The target is a cupin domain from Peptoniphilaceae.

Target sequence: MKYSVKDTSAKAHNIYESDNQVVTHLNLKAGESIPSHNSDMSVVVVIYEGEIIFTEENKDYTIKAGDIITLKPNLSHSLKALEDSKLMVIKSDLK

Starting nanobody, numbered sequentially along its chain: EVQLVESGGGLVQPGGSLRLSCAASGVTSGDYRMGWFRQAPGKGREFVATHDITVFSSRTNYADSVKGRFTISRDNAGNSVYLQMNSLRAEDTAVYYCLFIDYDPPGTNNAILYWGQGTQVTVSS

The predicted pose of the binder on its target:
Amino acid sequence: MKYSVKDTSAKAHNIYESDNQVVTHLNLKAGESIPSHNSDMSVVVVIYEGEIIFTEENKDYTIKAGDIITLKPNLSHSLKALEDSKLMVIKSDLK
Amino acid sequence: EVQLVESGGGLVQPGGSLRLSCAASGVTSGDYRMGWFRQAPGKGREFVATHDITVFSSRTNYADSVKGRFTISRDNAGNSVYLQMNSLRAEDTAVYYCLFIDYDPPGTNNAILYWGQGTQVTVSS
Repeated sequence: MKYSVKDTSAKAHNIYESDNQVVTHLNLKAGESIPSHNSDMSVVVVIYEGEIIFTEENKDYTIKAGDIITLKPNLSHSLKALEDSKLMVIKSDLK
Repeated sequence: EVQLVESGGGLVQPGGSLRLSCAASGVTSGDYRMGWFRQAPGKGREFVATHDITVFSSRTNYADSVKGRFTISRDNAGNSVYLQMNSLRAEDTAVYYCLFIDYDPPGTNNAILYWGQGTQVTVSS
């Protein structure tokens, strides 16, 4: 089944949900951030437009189009947009 | 190895102006970004502005809180950036850090981030 990003100005919206997986689209303006938090699911972040600083615990990474970040459950992380950015956040309950 | 020297911080009255400078040395990359973050006491680092420094891009980006008041610029050589801060307010008080992102560092496929040591800006009431 195909799911697509709809025309949205929303900062965040889910484009797919199941019992064990959520795919969220993020639309961040330059300077916007997602404050530090954690998830009990495994996380993959796929950026396809712009650039963000991703912070995991004490380490900073830059990611831009073509990059991904993977997170094990329960690691704290935050995002800060350096420019207008669009990304997918895939959360999965993996056993 | 990239080294960053910030200058231009100081004490200023509300409504005043300051100009910050950041000079980068040891730059071997033709593909990098420079910019400014700031950190007020008890807070995390906050984005202020960036300037792309590439042959094909001259984009600037600003945090909403500084748009219209702050201007980021660079010299023609591209190794220095400046932050002109006008109409300063008490909430602009912070240590301002220069950021350099090297997108093509030797020996790795990952970008390297360099942070300056910071310059204090104090807007006194």

All structures and binding effects described here come from prediction, and none has been measured.

Q: Would you be able to tell me whether swapping Arg59Tyr in the binder's CDR2, with Ile101Phe and Tyr103His in CDR3, damages the predicted interface?

A: Yes, predicted binding suffers. The swaps remove a positive charge and change the aromatic content of CDR3, but neither design docks convincingly, so contacts cannot explain the decline. The starting design remains the incumbent, the best so far.

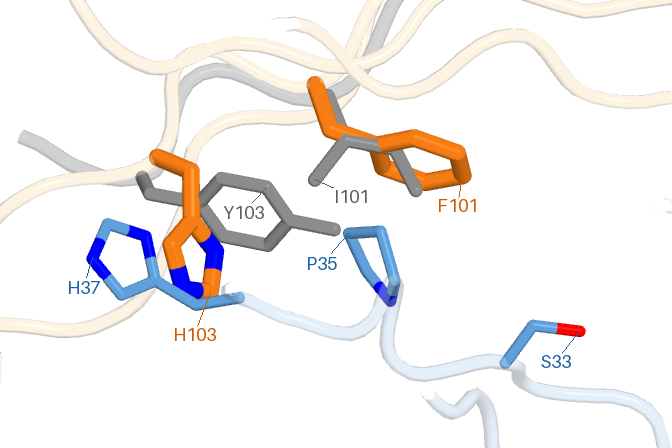
Tyr103His and Ile101Phe, with the old binder laid onto the new pose, old side chains in gray, new ones in orange, and target Ser33, Pro35 and His37 in blue. These views use one predicted model apiece and draw its polar contacts as dashes; only those that persist from model to model count as bonds in the text.

Q: Evaluate the effect of Tyr103Phe alone on the binder's predicted affinity.

A: Predicted affinity decreases. This CDR3 swap keeps the ring and removes only its hydroxyl. With no reliable placement before or after, the loss cannot be traced to a contact. Tyr103 stays.

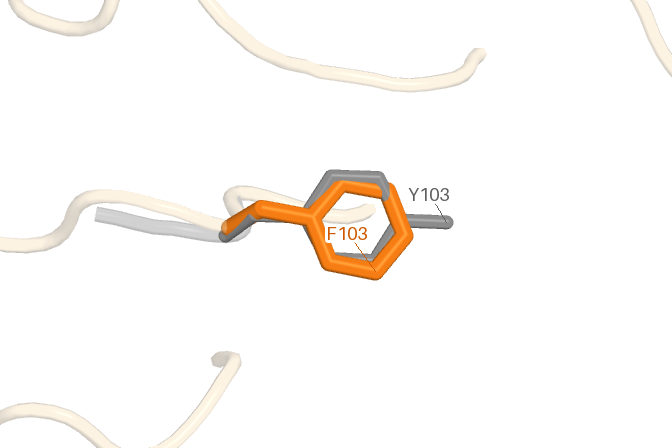
Tyr103Phe, with the old binder laid onto the new pose and no target residue near enough to draw.

Q: True or false: relative to the incumbent, Thr50Glu in CDR2, with Leu99Phe and Tyr103Phe in CDR3, would favor binding.

A: False; the combination is predicted to disfavor binding. Adding an acid and a bulkier hydrophobic side chain to Tyr103Phe still leaves the docking uncertain, and the variant is dropped.

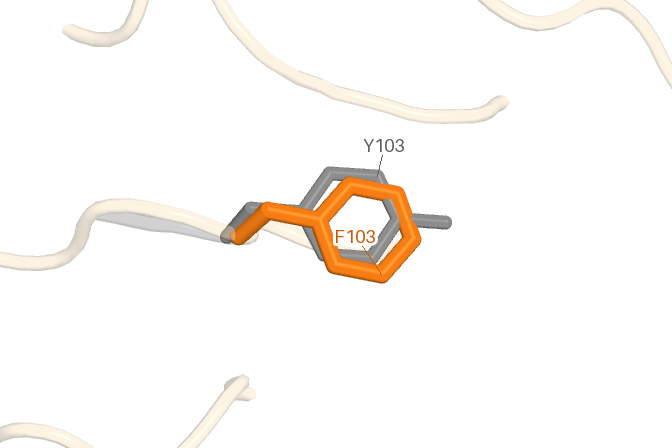
Tyr103Phe in this combination, with the old binder laid onto the new pose and no target residue in range.

Q: Can you tell me whether Asp52Lys in CDR2 damages the interface?

A: No, it is predicted to benefit binding greatly. The binder now takes a credible position, with Lys52 forming salt bridges to Glu51 and Glu83 in the target's loops. An aspartate would presumably be repelled by this acidic patch, whereas lysine complements it. This variant becomes the incumbent.

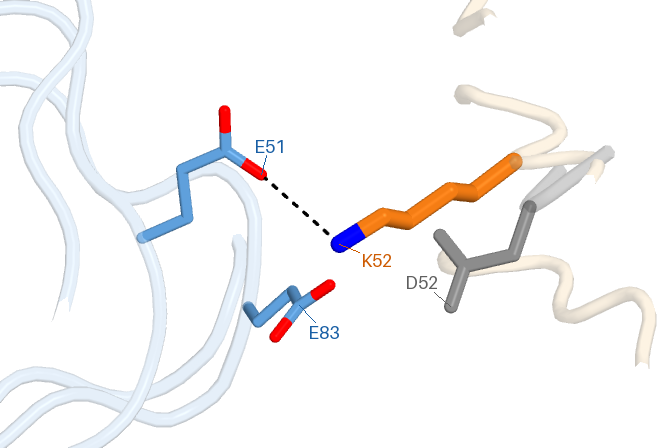
Asp52Lys beside target Glu51 and Glu83.

Q: Evaluate the effect on affinity of Arg33His in CDR1, with Ile101Leu and Tyr103Arg in CDR3.

A: Predicted affinity falls sharply. In the incumbent, Arg33 forms salt bridges to target Glu51 and Glu83 and lies against Leu82 and Glu83. Binder Ile101 rests on target Thr62, while binder Tyr103 leans on target Glu51 and hydrogen-bonds to it. The variant disturbs all these positions and no longer docks reliably, so no single swap can be blamed. None is kept.

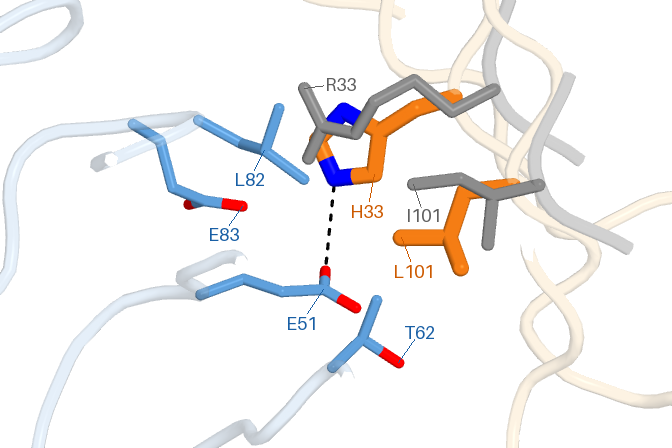
Arg33His and Ile101Leu with target Glu51, Thr62, Leu82 and Glu83.

Q: True or false: Lys52Ser in CDR2 would favor binding over the incumbent.

A: False; it is expected to disfavor binding. The salt bridges to target Glu51 and Glu83 disappear, and the short, neutral serine finds no lasting partner. This suggests that lysine supplies an attraction of its own, beyond removing the original acid. Lys52 stays.

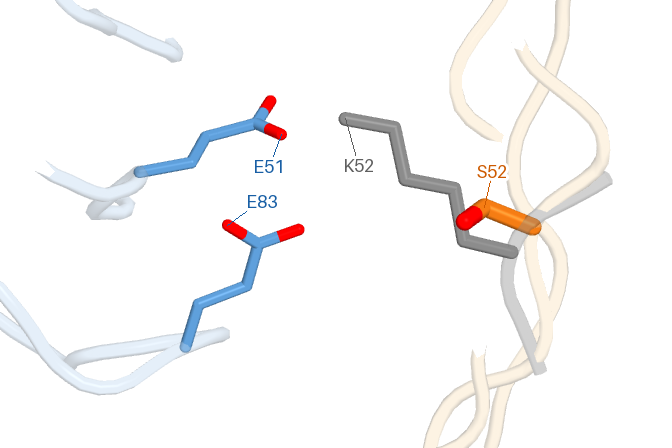
Lys52Ser near target Glu51 and Glu83.

Q: Would you be able to tell me whether Leu113Ile in CDR3 harms the interface?

A: No, predicted binding holds about level. Leucine lies across Ile53, Asp60, Tyr61 and Thr62 on the target's strands, and isoleucine keeps all but Ile53. The surface seems to accept either branched hydrophobic shape. With no clear gain, the incumbent stands.

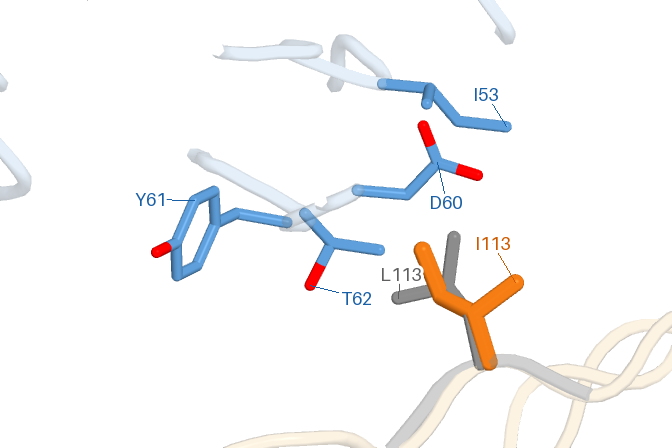
Leu113Ile with target Ile53, Asp60, Tyr61 and Thr62.

Q: Evaluate the effect of Pro105Ser in CDR3 on affinity.

A: There is no discernible effect on predicted affinity. Neither residue engages the target consistently. Serine allows more backbone freedom, and binder Leu113 loses its contact with target Tyr61, apparently at little cost. The swap is not adopted.

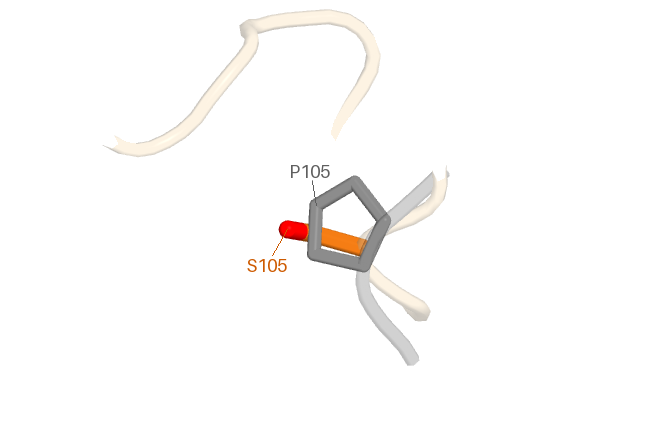
Pro105Ser, with no target residue close enough to show.

Q: True or false: relative to the incumbent, Leu113Arg in CDR3 would favor binding.

A: False; it is predicted to disfavor binding strongly. Leucine's fit against target Ile53, Asp60, Tyr61 and Thr62 gives way to an uncertain docking of the whole binder. Although Asp60 is acidic, this patch probably needs compact nonpolar cover, which a long, charged arginine provides poorly. The variant is discarded.

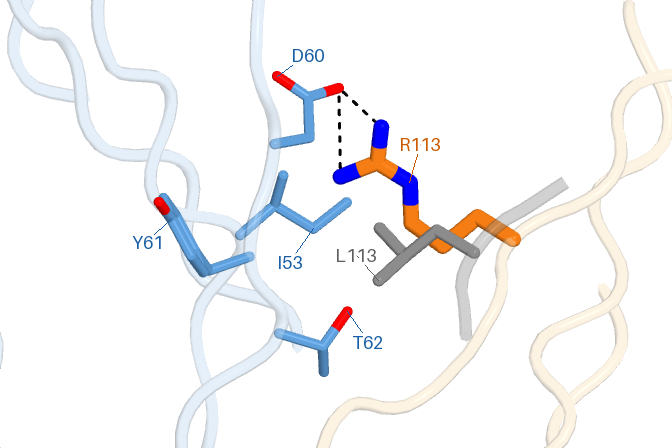
Leu113Arg with target Ile53, Asp60, Tyr61 and Thr62.

Q: Can you tell me whether Tyr32Thr in CDR1 damages the interface?

A: No, it likely benefits binding in the model. Neither side chain stays in touch with the target, so contacts do not explain the gain. A smaller residue might help the loop present neighboring Arg33, but that is conjecture. The new incumbent carries Thr32 and Lys52.

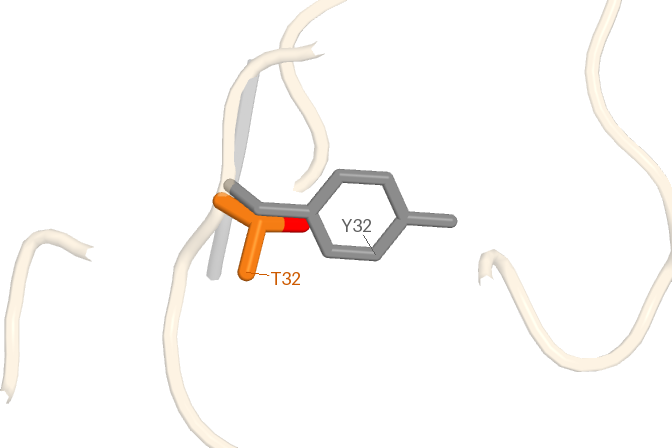
Tyr32Thr, with no target residue within drawing distance.

Q: Evaluate the effect of Lys52Gly in CDR2 on affinity.

A: Predicted affinity decreases. In this incumbent, Lys52 forms a salt bridge with target Glu51, which glycine cannot replace without a side chain. Aspartate, serine and glycine have each done worse than lysine here, suggesting a need for both reach and positive charge. Lys52 is retained.

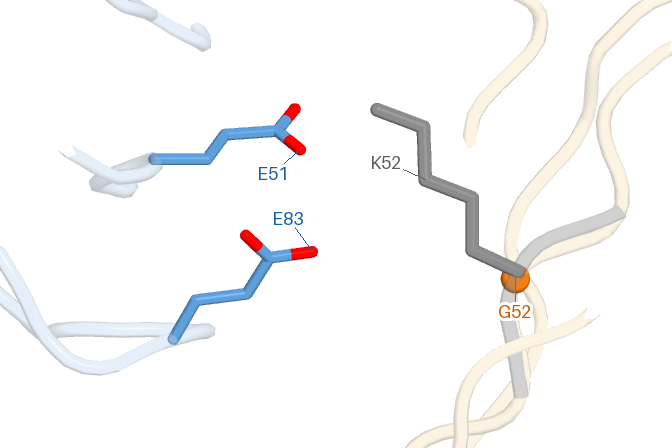
Lys52Gly near target Glu51 and Glu83.

Q: True or false: Phe56Asp in CDR2, with Ala111Pro and Leu113Ile in CDR3, would favor binding over the incumbent.

A: True, according to the prediction. Position 56 has no regular partner on the target before or after, and position 111 only grazes target Thr62 either way. Ile113 keeps leucine's contacts with target Ile53, Tyr61 and Thr62 and adds Asp60. Elsewhere, binder Leu99 comes to rest on target Ile53, while binder Phe47 leaves target Ala30.

Closer packing along the strands may account for the gain, but no single swap earns the credit, and Leu113Ile alone was neutral in an earlier incumbent. All three are carried forward.

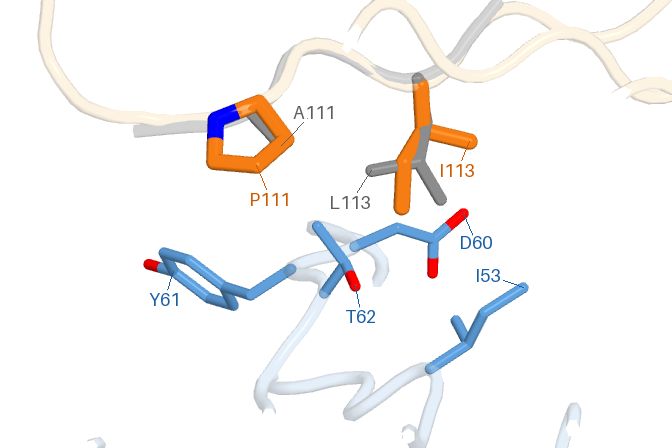
Leu113Ile and Ala111Pro with target Ile53, Asp60, Tyr61 and Thr62.

Q: Would you be able to tell me whether Ile112Val in CDR3 weakens the interface?

A: No, binding is expected to hold. Unlike its neighbor Ile113, this binder residue has no persistent contact with the target, so trimming a carbon probably removes nothing the interface uses. The incumbent is unchanged.

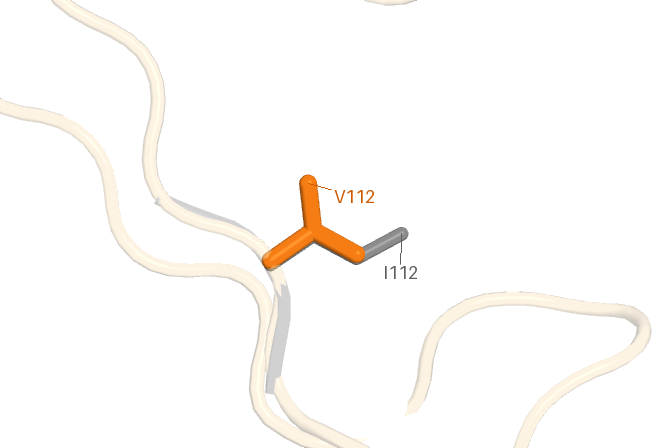
Ile112Val, with no target residue near enough to appear.

Q: Evaluate the effect of Thr108Tyr in CDR3 on affinity.

A: Predicted affinity is essentially unchanged. Tyrosine offers a much larger surface than threonine, yet neither settles against the target. Extra bulk seems to bring nothing without a partner, and Thr108 stays.

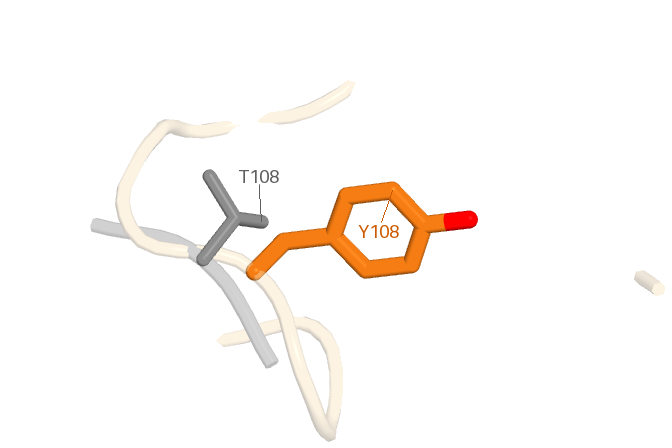
Thr108Tyr, with no target residue in range.

Q: True or false: combining Gly30Ser in CDR1, Val55Thr in CDR2 and Thr108Tyr in CDR3 would favor binding over the incumbent.

A: False; predicted binding is about the same. Each swap adds a hydroxyl, but none of these positions engages the target reliably in either design. Binder Phe47 regains its contact with target Ala30 without a detectable benefit, and the swaps are set aside.

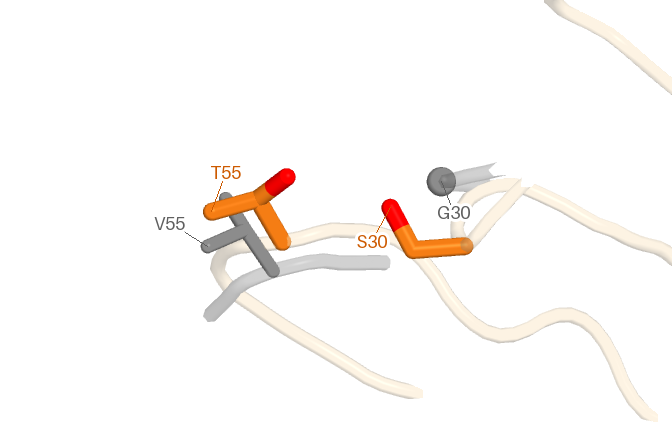
Gly30Ser and Val55Thr, with no target residue close enough to draw.

Q: Can you tell me whether Ser57Glu in CDR2 damages the interface?

A: No, binding likely holds in the model. Serine has no regular partner, whereas glutamate brings a negative charge close to target Glu83. Meanwhile, binder Lys52 gains a salt bridge to that same Glu83. Repulsion and attraction may roughly cancel. The incumbent keeps Ser57.

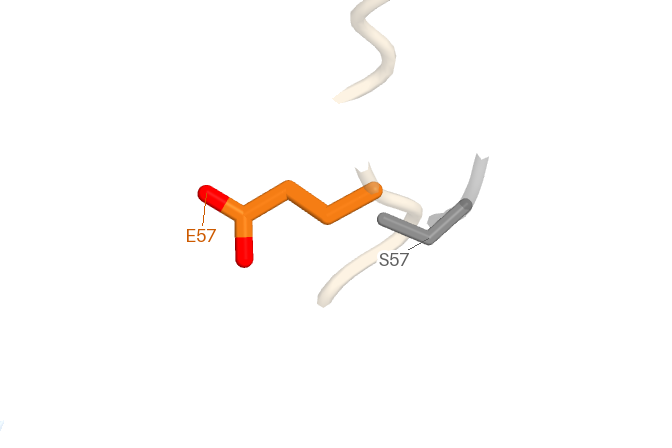
Ser57Glu, shown without target residues because none is near enough to draw.

Q: Evaluate the effect of Arg33Lys in CDR1 on affinity.

A: Predicted affinity decreases greatly. Lysine preserves the salt bridges to target Glu51 and Glu83 but loses arginine's close fit against Leu82 and Glu83. Binder Lys52 also loses its bridge to target Glu51, and renewed contact between binder Phe47 and target Ala30 does not make up the difference.

Charge alone therefore seems insufficient. Arginine's broad, flat guanidinium group can pair with acids while lying against nearby residues, and may help keep the surrounding interactions aligned. Arg33 stays.

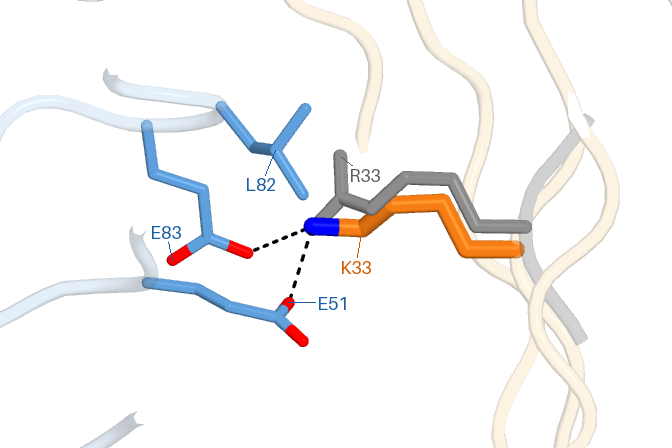
Arg33Lys with target Glu51, Leu82 and Glu83.

Q: True or false: relative to the incumbent, Asn109Pro in CDR3 would favor binding.

A: False; binding is predicted to be largely unaffected. Proline restricts the backbone, but neither it nor asparagine makes a lasting contact with the target. The loop appears to tolerate the restriction without profiting from it, so Asn109 remains.

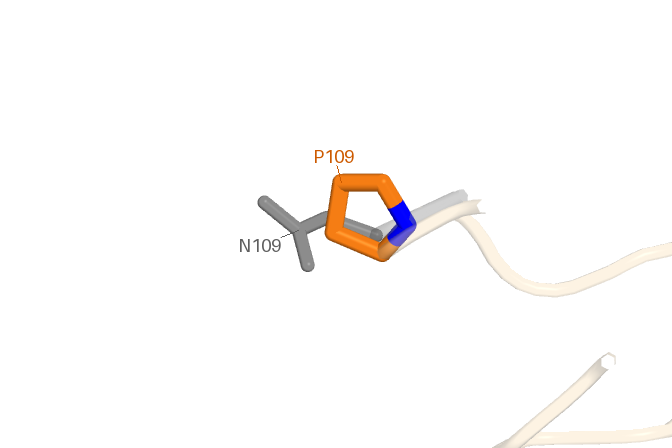
Asn109Pro, with no target residue close enough to show.

Q: Would you be able to tell me whether Val55Thr in CDR2, with Asn109Pro and Ile112Val in CDR3, damages the interface?

A: No, predicted binding holds. None of these positions has a stable partner on the target before or after. Each swap has already appeared in a neutral variant, and together they again leave the incumbent in place.

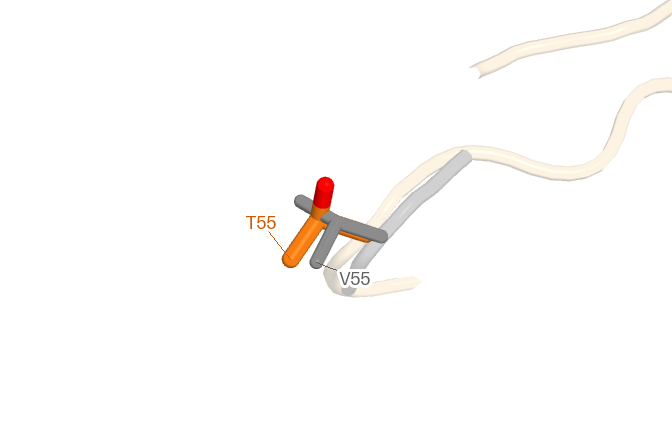
Val55Thr, with no target residue within drawing distance.

The best design overall carries Tyr32Thr, Asp52Lys, Phe56Asp, Ala111Pro and Leu113Ile. It is predicted to bind far better than the starting nanobody, although confidence in its modelled interface is only moderate.

Final sequence: EVQLVESGGGLVQPGGSLRLSCAASGVTSGDTRMGWFRQAPGKGREFVATHKITVDSSRTNYADSVKGRFTISRDNAGNSVYLQMNSLRAEDTAVYYCLFIDYDPPGTNNPIIYWGQGTQVTVSS

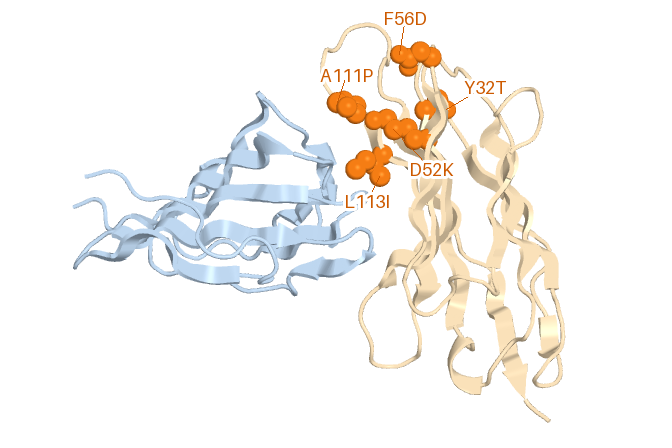
The whole final complex, with the target in pale blue, the binder in pale orange and side chains that differ from the start as orange spheres.

The predictions favor a binder that meets the target's acidic loop residues, Glu51 and Glu83, with positive side chains of suitable shape. Binder position 33 wants arginine, which bridges both acids and lies against target Leu82, and position 52 wants a long cation such as lysine. Binder Arg59 adds a salt bridge to target Glu83, and binder Tyr103 a hydrogen bond to target Glu51, though neither was tested alone in this pose.

On the target's strands, the predictions favor nonpolar cover. Isoleucine or leucine at binder position 113 suits the patch formed by target Ile53, Asp60, Tyr61 and Thr62, assisted by binder Leu99 on Ile53 and binder Ile101 on Thr62. The binder's framework contributes too, though it was never varied: Phe37 rests on target Lys80 and Leu82, Phe47 on target Gly31 and Leu82, Asn61 on target Ala30 and Glu83, and Trp115 on target Ile53 while hydrogen-bonding to Asp60.

In the binder, the predictions argue against an acid or a small neutral residue at 52, lysine at 33 and arginine at 113. Swaps tried at 30, 55, 105, 108, 109 and 112, which make no lasting contact, change little. Threonine at 32 is nonetheless favored over tyrosine, so a position can matter without a visible partner on the target.